The site on this bacterial DUF736 domain-containing protein posed a mixed chemical problem. Its strands exposed nonpolar side chains next to loops rich in acidic residues, so a binder had to cover a hydrophobic surface while leaving the nearby carboxylates either solvated or paired. The binder was a nanobody (VHH), and each variant was compared with the working design, the best one obtained up to that point. All structures and effects on binding described here came from computation, and none was measured.

Target sequence: MQRIGSFSRTEDGIFEGKVATLTVQIDVKFIPNPDVEDADSKLPDLLAFSNGAEIGAGWAKQEGGKPVFYTIRLDDPSWAAPLNAALFQNKFRSTRFDLVWSRVPARYADDA

Starting nanobody: DVQLQASGGGSVQAGGSLRLSCVASQNNADFKAQGWYRQVPGSQRERVALIVSSLSLAAGSVEGRFTISRDNAKNSIYLQMNNLKPEDSAVYYCRATSNTGYWGQGTQVTVSS

Predicted starting complex, target first:
């Protein structure tokens, strides 16, 4: 897994940071989705924005009723493929959150 | 109890502009989020613009044509809609969220070709 961003969380629950890869360098905000009104909602828990434009979403993954991490999907019409990542609280800096990416393996012949 | 009153809808030809207003019965600062949503009969409401904290955000489907703003002195939010298209025809609802979501009564926007 590779860290592609570092975020802080505001008191309003907004994650703010940068996403940086070889071809993508953007400021990103993840905001709590105000359309989620109950714990059983299928809507994303986070909305992702860059420069005021919606570029994706995040879904909380929970353990014991508390979020453990968020799965993140970012996409833009100018990109060849969506960017899939996970947002984790930093183990040593509890006020920081790491956006972590990993390559999805190519399909194996045994999986066909 | 929170009251939201939407206004400014109407009929306009394609390419035209409208400005929607929504007045709240309490200070804008008391809300975590405020926004504009639209609904065509038979469909779910679609978020078109959102303010969270001091951030103004717009949906991709209306990007570049709609701008949300607010005037805290008037407890109001606005939606400036430019270059309107027939597919923008809908009932527009304002919403304000604190611990729960509150809805305005809606204002009709009709865009003719």
């Amino acid at each position: 897994m590779q860290r592609i961003g570092s975020f802080s969380r505001t008191e309003d629950g907004i994650f703010e940071g940068k996403v940086a890869t070889l071809t993508v360098q953007i400021d990103v905000k993840f905001i709590p989705n105000p359309d989620v009104e109950d714990a059983d909602s299928k809507l994303p828990d986070l909305l992702a924005f860059s420069n005021g434009a919606e570029i994706g979403a995040g879904w909380a993954k929970q353990e014991g009723g508390k979020p453990v991490f968020y799965t993140i999907r970012l996409d833009d019409p100018s990109w060849a493929a969506p960017l899939n990542a996970a947002l984790f609280q930093n183990k040593f800096r509890s006020t920081r959150f790491d956006l972590v990416w990993s390559r999805v393996p190519a399909r194996y012949a045994d999986d066909a | 109890d929170v009251q939201l009153q939407a206004s400014g809808g109407g009929s306009v030809q394609a390419g035209g502009s409208l400005r929607l207003s929504c007045v709240a019965s309490q200070n804008n600062a008391d809300f975590k989020a405020q926004g504009w949503y639209r609904q065509v009969p038979g469909s779910q409401r679609e978020r078109v613009a959102l303010i969270v904290s001091s951030l103004s955000l717009a949906a991709g489907s209306v990007e570049g044509r709609f701008t949300i703003s607010r005037d805290n002195a008037k407890n109001s939010i606005y939606l400036q809609m430019n270059n309107l298209k027939p597919e923008d025809s809908a009932v527009y609802y304002c919403r304000a969220t604190s611990n729960t979501g509150y809805w305005g009564q809606g204002t009709q926007v009709t865009v003719s070709s």

Residues were numbered sequentially along each chain, not by an antibody scheme. In the starting model, the nanobody's Ala33 and Leu50 lay against target Pro34, while its Tyr37, Arg47 and Arg95 converged on target Asp35. Its CDR2 ran across the target's strands.

The first variant carried Val52→Ser in CDR2, where the valine had rested against target Ile14 and Ile31. It was predicted to bind much more weakly. No reliable bound arrangement emerged, probably because a small polar serine could not cover the isoleucines as valine had. Val52 was retained.

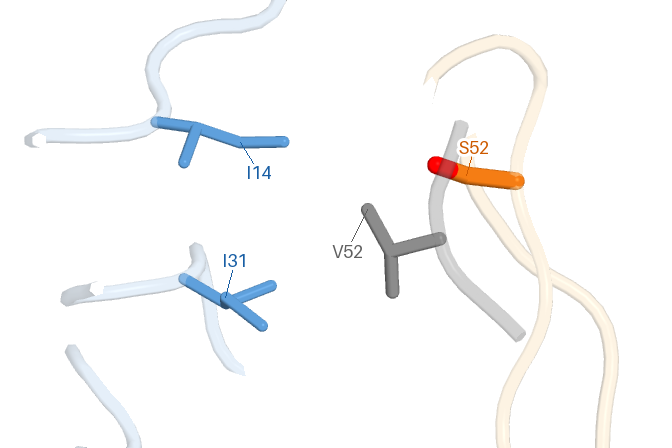
Val52→Ser beside target Ile14 and Ile31, with the old side chain in gray, the new one in orange and target residues in blue. Throughout, dashed lines are the polar contacts of just the one model drawn; only those that persist from model to model count as bonds in the text.

Ala58→Thr changed a CDR2 residue that only grazed target Phe49, Gly52 and Glu54. Predicted binding was essentially unchanged. Thr58 formed a main-chain hydrogen bond with the backbone of target Gly52, an interaction that needs no particular side chain and brought no evident gain. The starting sequence remained the working design.

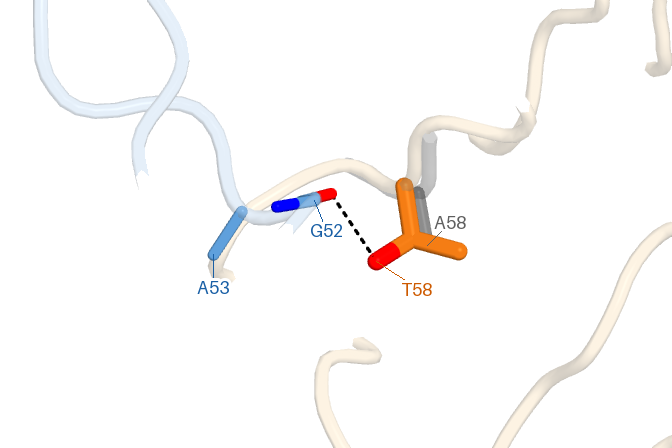
Ala58→Thr with target Gly52 and Ala53.

Ser56→Met/Arg95→Lys altered CDR2 and CDR3 together. Ser56 had scarcely reached target Gly52, whereas Arg95 had hydrogen-bonded to the backbone of target Pro34 and formed salt bridges with Asp35 and Glu37. The variant was superior by the score and became the working design. Met56 had no persistent target contact, and Lys95 kept only the Asp35 salt bridge. These contacts did not explain the gain, which could not be assigned to either replacement alone.

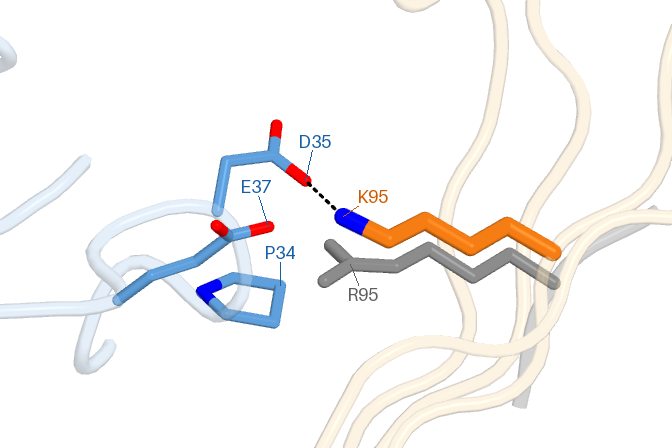
Arg95→Lys with target Pro34, Asp35 and Glu37.

Ala59→Leu enlarged a CDR2 side chain in marginal contact with target Glu54. Predicted binding became much weaker, and alanine stayed. Leu59 reached target Phe49 and binder Ser53 settled against target Asp12, but target Gly52 lost both its contact with binder Leu57 and the backbone hydrogen bond that Ala58 made in the working design. The added bulk may have levered this stretch of CDR2 away.

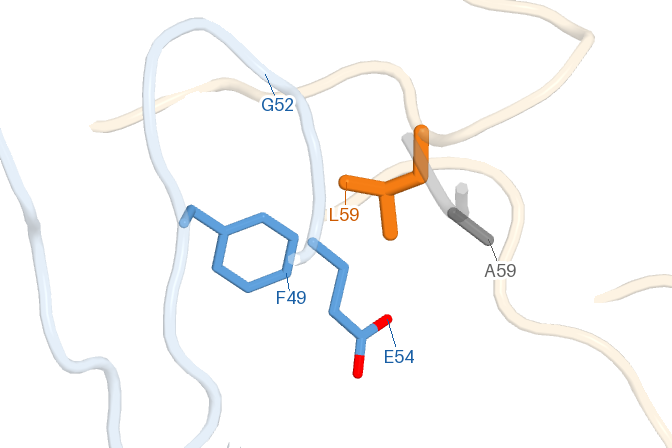
Ala59→Leu near target Phe49, Gly52 and Glu54.

In CDR1, Ala33→Met lengthened a residue lying against target Pro34. This variant was inferior by the score and was set aside. Methionine touched the same proline, and framework Glu63 gained contact with target Ala53. The long, flexible side chain found no new partner of its own, suggesting that a methyl group already suited the space.

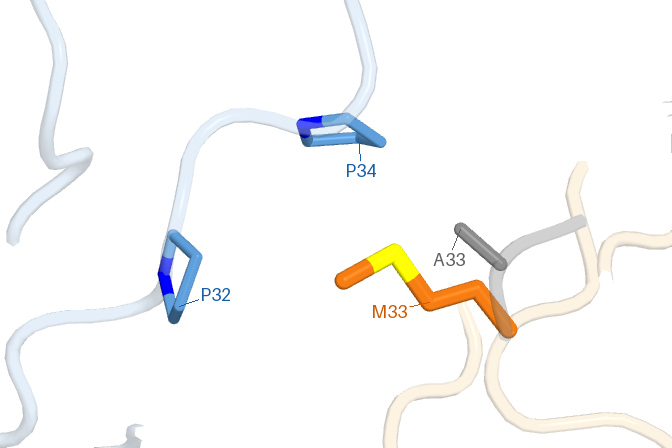
Ala33→Met with target Pro32 and Pro34.

Ser53→Phe replaced the CDR2 serine that hydrogen-bonded to target Asp12. The prediction was for weaker binding. The ring lay against target Asp12 and Ile14, but the hydrogen bond was gone. Nonpolar contact apparently did not compensate for depriving the carboxylate of a polar partner.

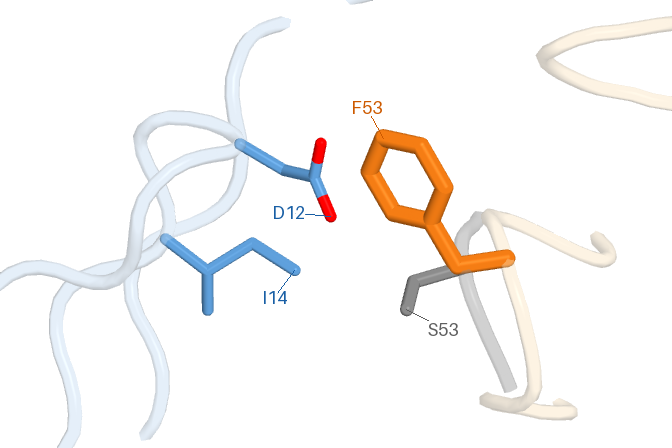
Ser53→Phe beside target Asp12 and Ile14.

Leu57→Ile moved the branch point of a CDR2 side chain that contacted target Phe49 and Gly52. The isomer was predicted to bind more weakly. It retained Phe49, and binder Leu55 gained target Ile31, but Gly52 lost its side-chain contact and its backbone bond to binder Ala58. Branching nearer the main chain may have disturbed the local fit.

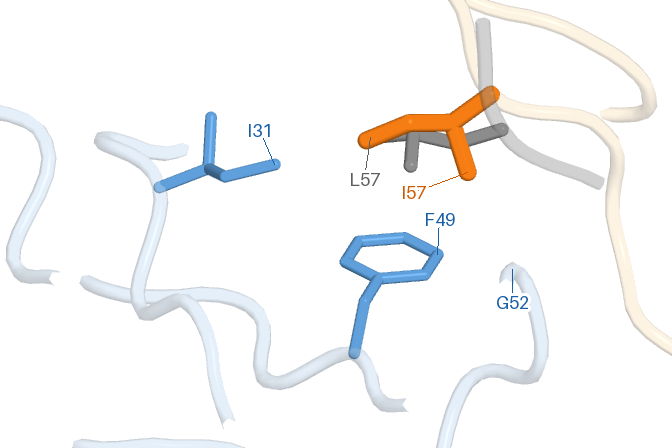
Leu57→Ile with target Ile31, Phe49 and Gly52.

Ser53→Pro placed a cyclic residue at the position that hydrogen-bonded to target Asp12. By the score, it was inferior. Proline touched Asp12 without bonding to it. Although binder Leu55 gained target Ile31, Arg47 lost its packing with target Leu47, and Leu57 and Ala58 lost their interactions with target Gly52. As with phenylalanine, the missing hydrogen-bond donor was a likely cause, perhaps compounded by a constrained backbone.

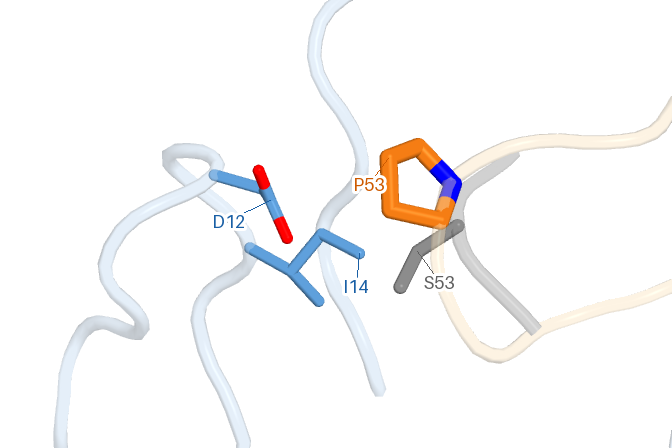
Ser53→Pro near target Asp12 and Ile14.

Leu55→Ile/Leu57→Phe changed two CDR2 leucines, the former touching target Lys29 and the latter Phe49 and Gly52. The pair was predicted to bind more weakly, so both leucines stayed. Ile55 still met Lys29, and Phe57 spanned target Lys29, Ile31 and Phe49 but left Gly52; binder Ser53 also packed against target Asp12. Broader contact evidently did not ensure a better fit, although the effects of the two replacements could not be separated.

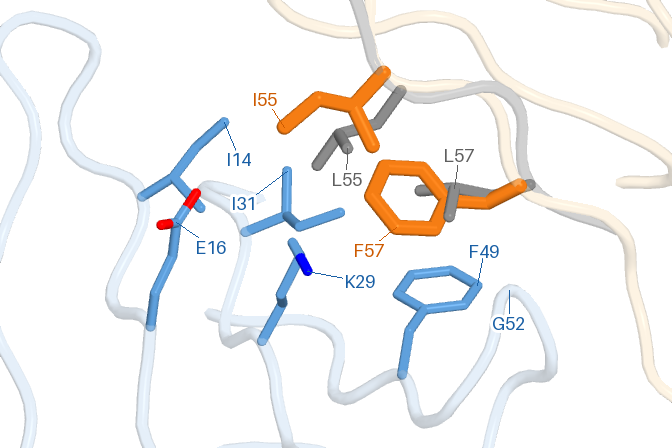
Leu55→Ile/Leu57→Phe with target Ile14, Glu16, Lys29, Ile31, Phe49 and Gly52.

Ala58→Phe added a ring to the residue whose main chain bonded to target Gly52. This variant was predicted to bind more tightly and was carried forward. Phe58 made backbone hydrogen bonds with both Gly52 and Glu54 of the target, and binder Glu63 met target Ala53, while Leu57 lost contact with Gly52. Because the ring had no clear target partner, it may have acted indirectly, favoring an extended backbone that could pair with the target's strand.

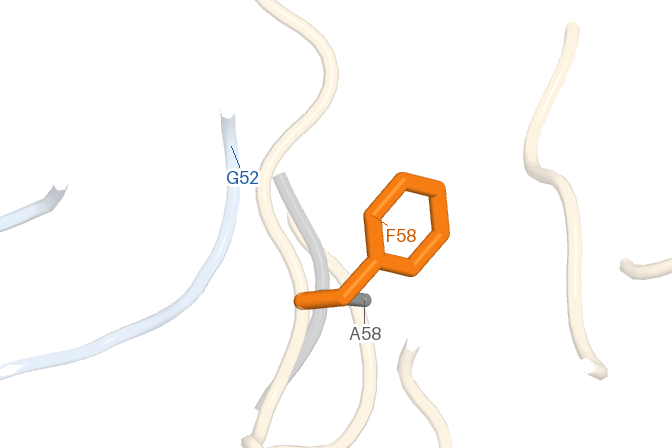
Ala58→Phe beside target Gly52.

Phe58→Leu/Thr97→Ser changed that backbone-paired residue along with a CDR3 threonine resting on target Pro34. The combination was inferior by the score and was not adopted. Leu58 preserved the bonds to target Gly52 and Glu54, while Ser97 only brushed Pro34. Either the loss of the ring or thinner coverage of the proline could have been responsible.

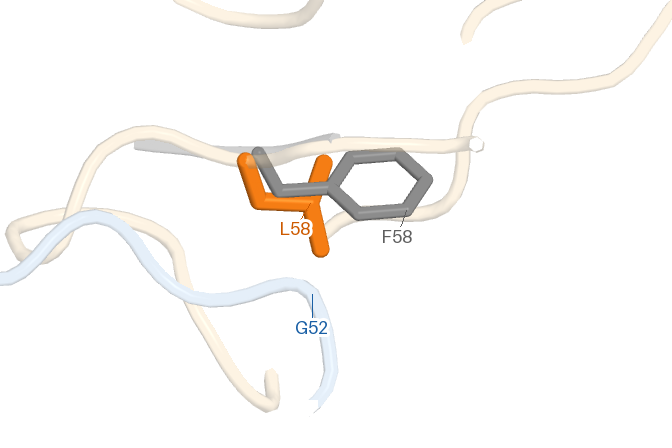
Phe58→Leu beside target Gly52.

Leu50→Gly removed a CDR2 side chain that lay against target Pro34. Much weaker binding was predicted, and the nanobody could not be placed on the target with confidence. Glycine presumably left a gap beside the proline and made the binder's own backbone more flexible.

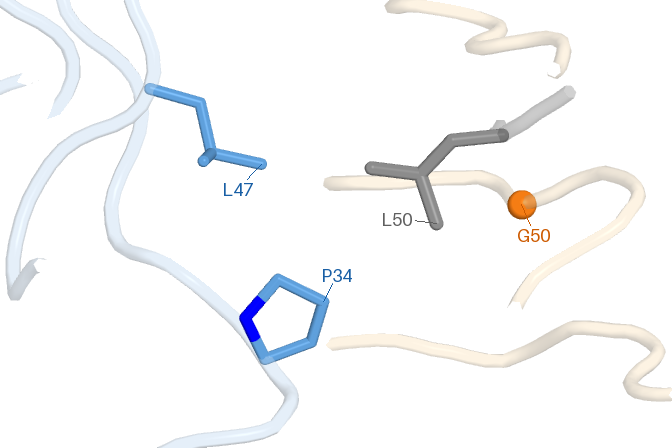
Leu50→Gly with target Pro34 and Leu47.

Leu50→Phe/Gly101→Pro enlarged the same Pro34 partner and replaced a CDR3 glycine whose backbone hydrogen-bonded to target Glu37. The variant was predicted to bind more weakly, and neither replacement was kept. Phe50 touched target Pro34 and Phe49, but binder Ala33 lost contact with Pro34. Pro101, lacking an amide hydrogen, merely rested against Glu37. Crowding by the aromatic ring and the lost bond were both plausible causes.

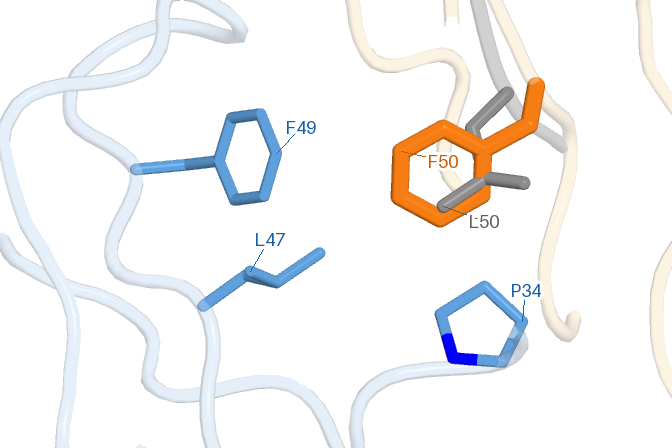
Leu50→Phe with target Pro34, Leu47 and Phe49.

Val52→Tyr replaced a valine that, in the working design, contacted target Ile31. Tighter binding was predicted, and the tyrosine joined the working design. It covered target Ile14, Ile31 and Pro32 and hydrogen-bonded to the backbone of Asp12. Nearby, binder Ser53 gained packing with target Asp12, and Leu55 with Ile14. Tyrosine probably suited this position by combining a broad nonpolar face with a far-reaching hydroxyl, neither of which serine had offered.

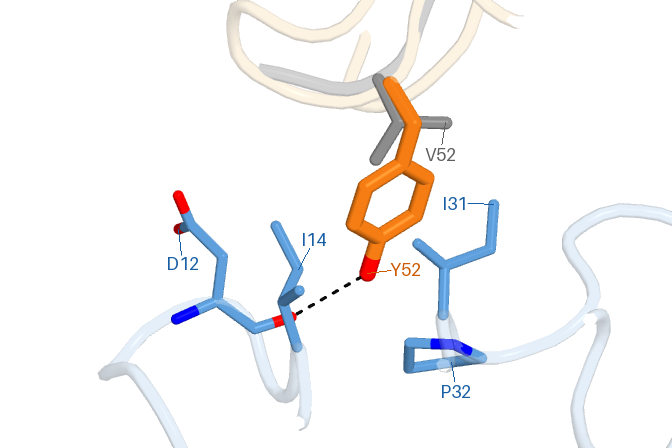
Val52→Tyr with target Asp12, Ile14, Ile31 and Pro32.

Thr97→Ser was then made alone, with the threonine now only lightly touching target Pro34. The two designs were about level by the score, and Thr97 stayed. Serine made similarly slight contact, so the methyl group seemed to matter little. This pointed to Phe58→Leu as the likelier cause of the earlier paired loss, although the working design had changed in between.

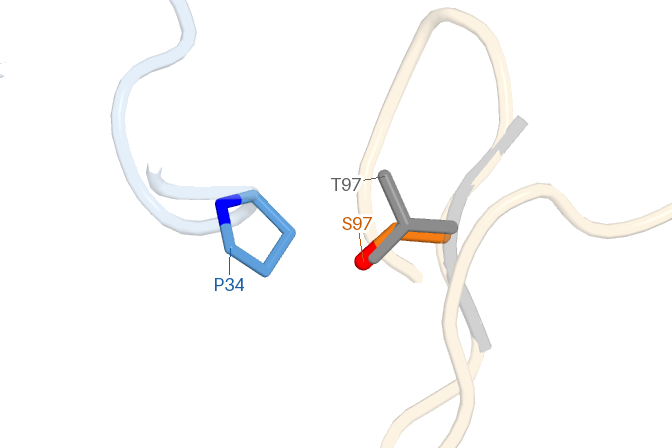
Thr97→Ser near target Pro34.

Ala33→Leu put a branched side chain where alanine met target Pro34. The result was far inferior by the score. Leu33 still contacted the proline and binder Lys32 reached target Asp12, but Leu50 lost Pro34, Ser53 lost its packing with Asp12, and Lys95 lost its salt bridge to target Asp35. The leucine probably wedged the target loop away from its other partners.

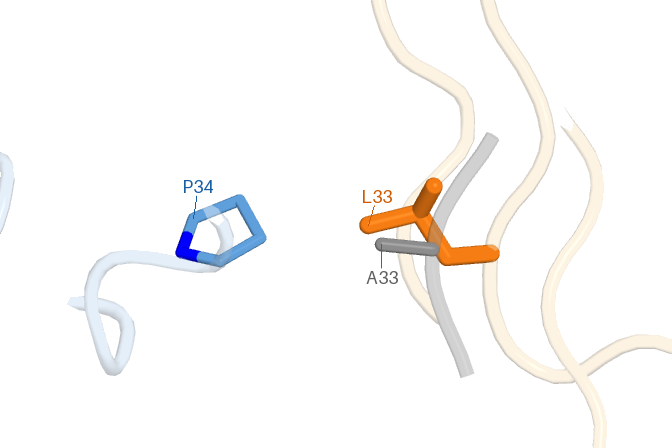
Ala33→Leu beside target Pro34.

Ala33→His introduced a polar ring at the same Pro34 contact. It was predicted to bind more weakly than the working design. Histidine maintained contact with the proline, but the packing of binder Ser53 with target Asp12 and the bridge from Lys95 to target Asp35 were again lost. With methionine, leucine and histidine all disfavored despite their differing chemistry, size was the likely common problem.

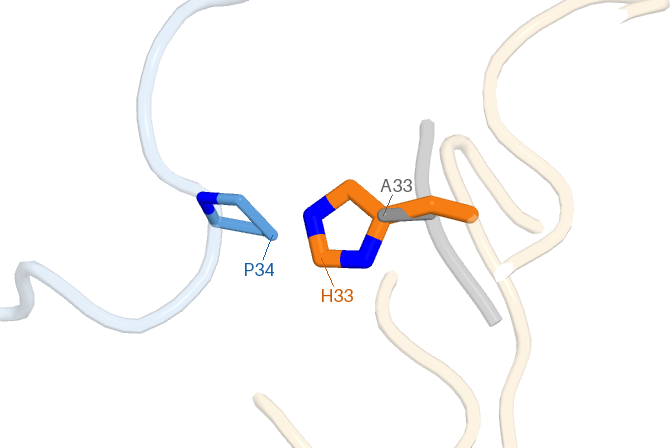
Ala33→His beside target Pro34.

Leu55→Asp/Phe58→Thr made two CDR2 positions polar. Leu55 had lain against target Ile14 and Lys29, and Phe58 had paired with the backbone of Gly52 and Glu54. The variant was inferior by the score. Asp55 formed a salt bridge with Lys29 but left Ile14 and sat near the like charge of target Glu16. Thr58 kept the pairing and added a bond to the Gly52 backbone, while binder Tyr52 and Leu57 gained packing with target Asp12 and Gly52, respectively. Repulsion, lost nonpolar contact or removal of the ring may have outweighed these additions.

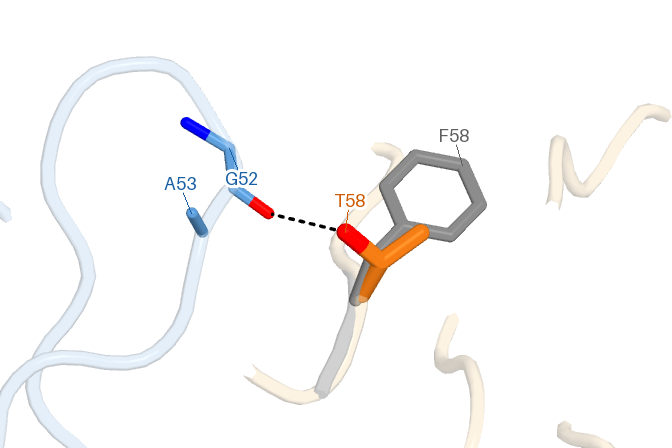
Phe58→Thr with target Gly52 and Ala53.

Leu55→Pro replaced the same leucine, which bridged target Ile14 and Lys29. Binding was predicted to be much weaker. Proline kept only Ile14, and although binder Thr97 moved onto target Pro34, both Tyr52 and Ser53 lost their hydrogen bonds to target Asp12, with Ser53 also losing its packing there. The rigid residue probably reshaped the CDR2 turn that positioned them.

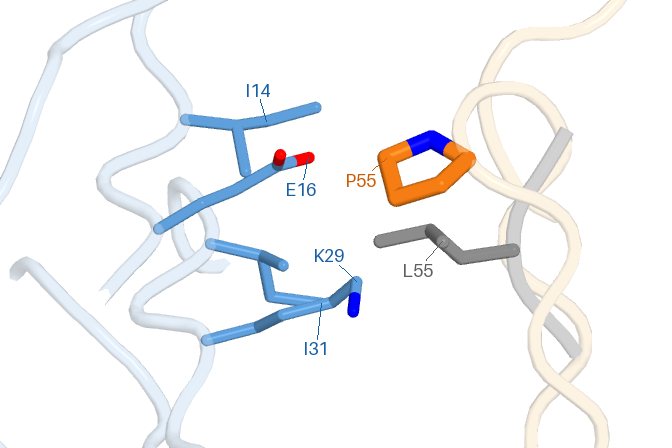
Leu55→Pro with target Ile14, Glu16, Lys29 and Ile31.

The best design overall carried Val52→Tyr/Ser56→Met/Ala58→Phe/Arg95→Lys. It was predicted to bind much more tightly than the starting nanobody, and its interface was modelled with confidence.

Final nanobody: DVQLQASGGGSVQAGGSLRLSCVASQNNADFKAQGWYRQVPGSQRERVALIYSSLMLFAGSVEGRFTISRDNAKNSIYLQMNNLKPEDSAVYYCKATSNTGYWGQGTQVTVSS

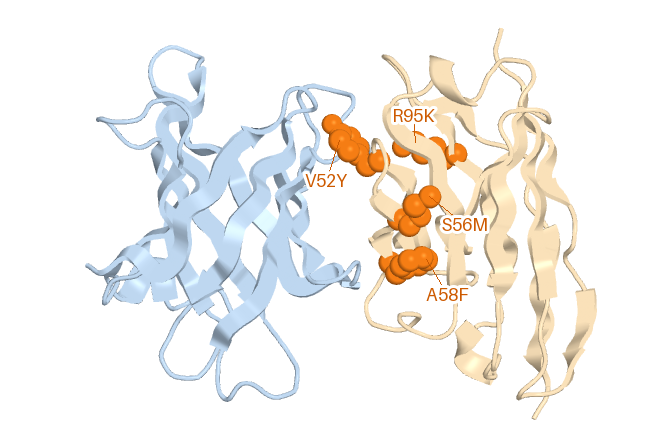
The final complex, with the target in pale blue, the binder in pale orange and the side chains that differ from the start as orange spheres.

Taken together, the predictions favored a binder that covered the target's nonpolar residues while supplying polar partners around them. Over the strands, this meant a tyrosine at binder position 52, reaching target Ile14, Ile31 and Pro32, and leucines at 55 and 57, covering Ile14, Lys29, Ile31 and Phe49. A small hydrogen-bond donor at 53 suited target Asp12. Position 58 paired through its backbone with target Gly52 and Glu54, and designs with phenylalanine there fared best. Target Pro34 was best accommodated by a small residue at 33 and a leucine at 50. The acidic group of target Asp35, Glu37 and Glu54 was met by the binder's positively charged Arg47 and Lys95, together with Tyr37 and the backbone of Gly101, although the lysine was introduced only alongside Met56.

The predictions disfavored added bulk at binder positions 33 and 59, loss of nonpolar surface at 50 and 52, isoleucine at 57, removal of the donor at 53, and proline in the CDR2 turn. New contacts generally did not help when they displaced existing hydrogen bonds or salt bridges.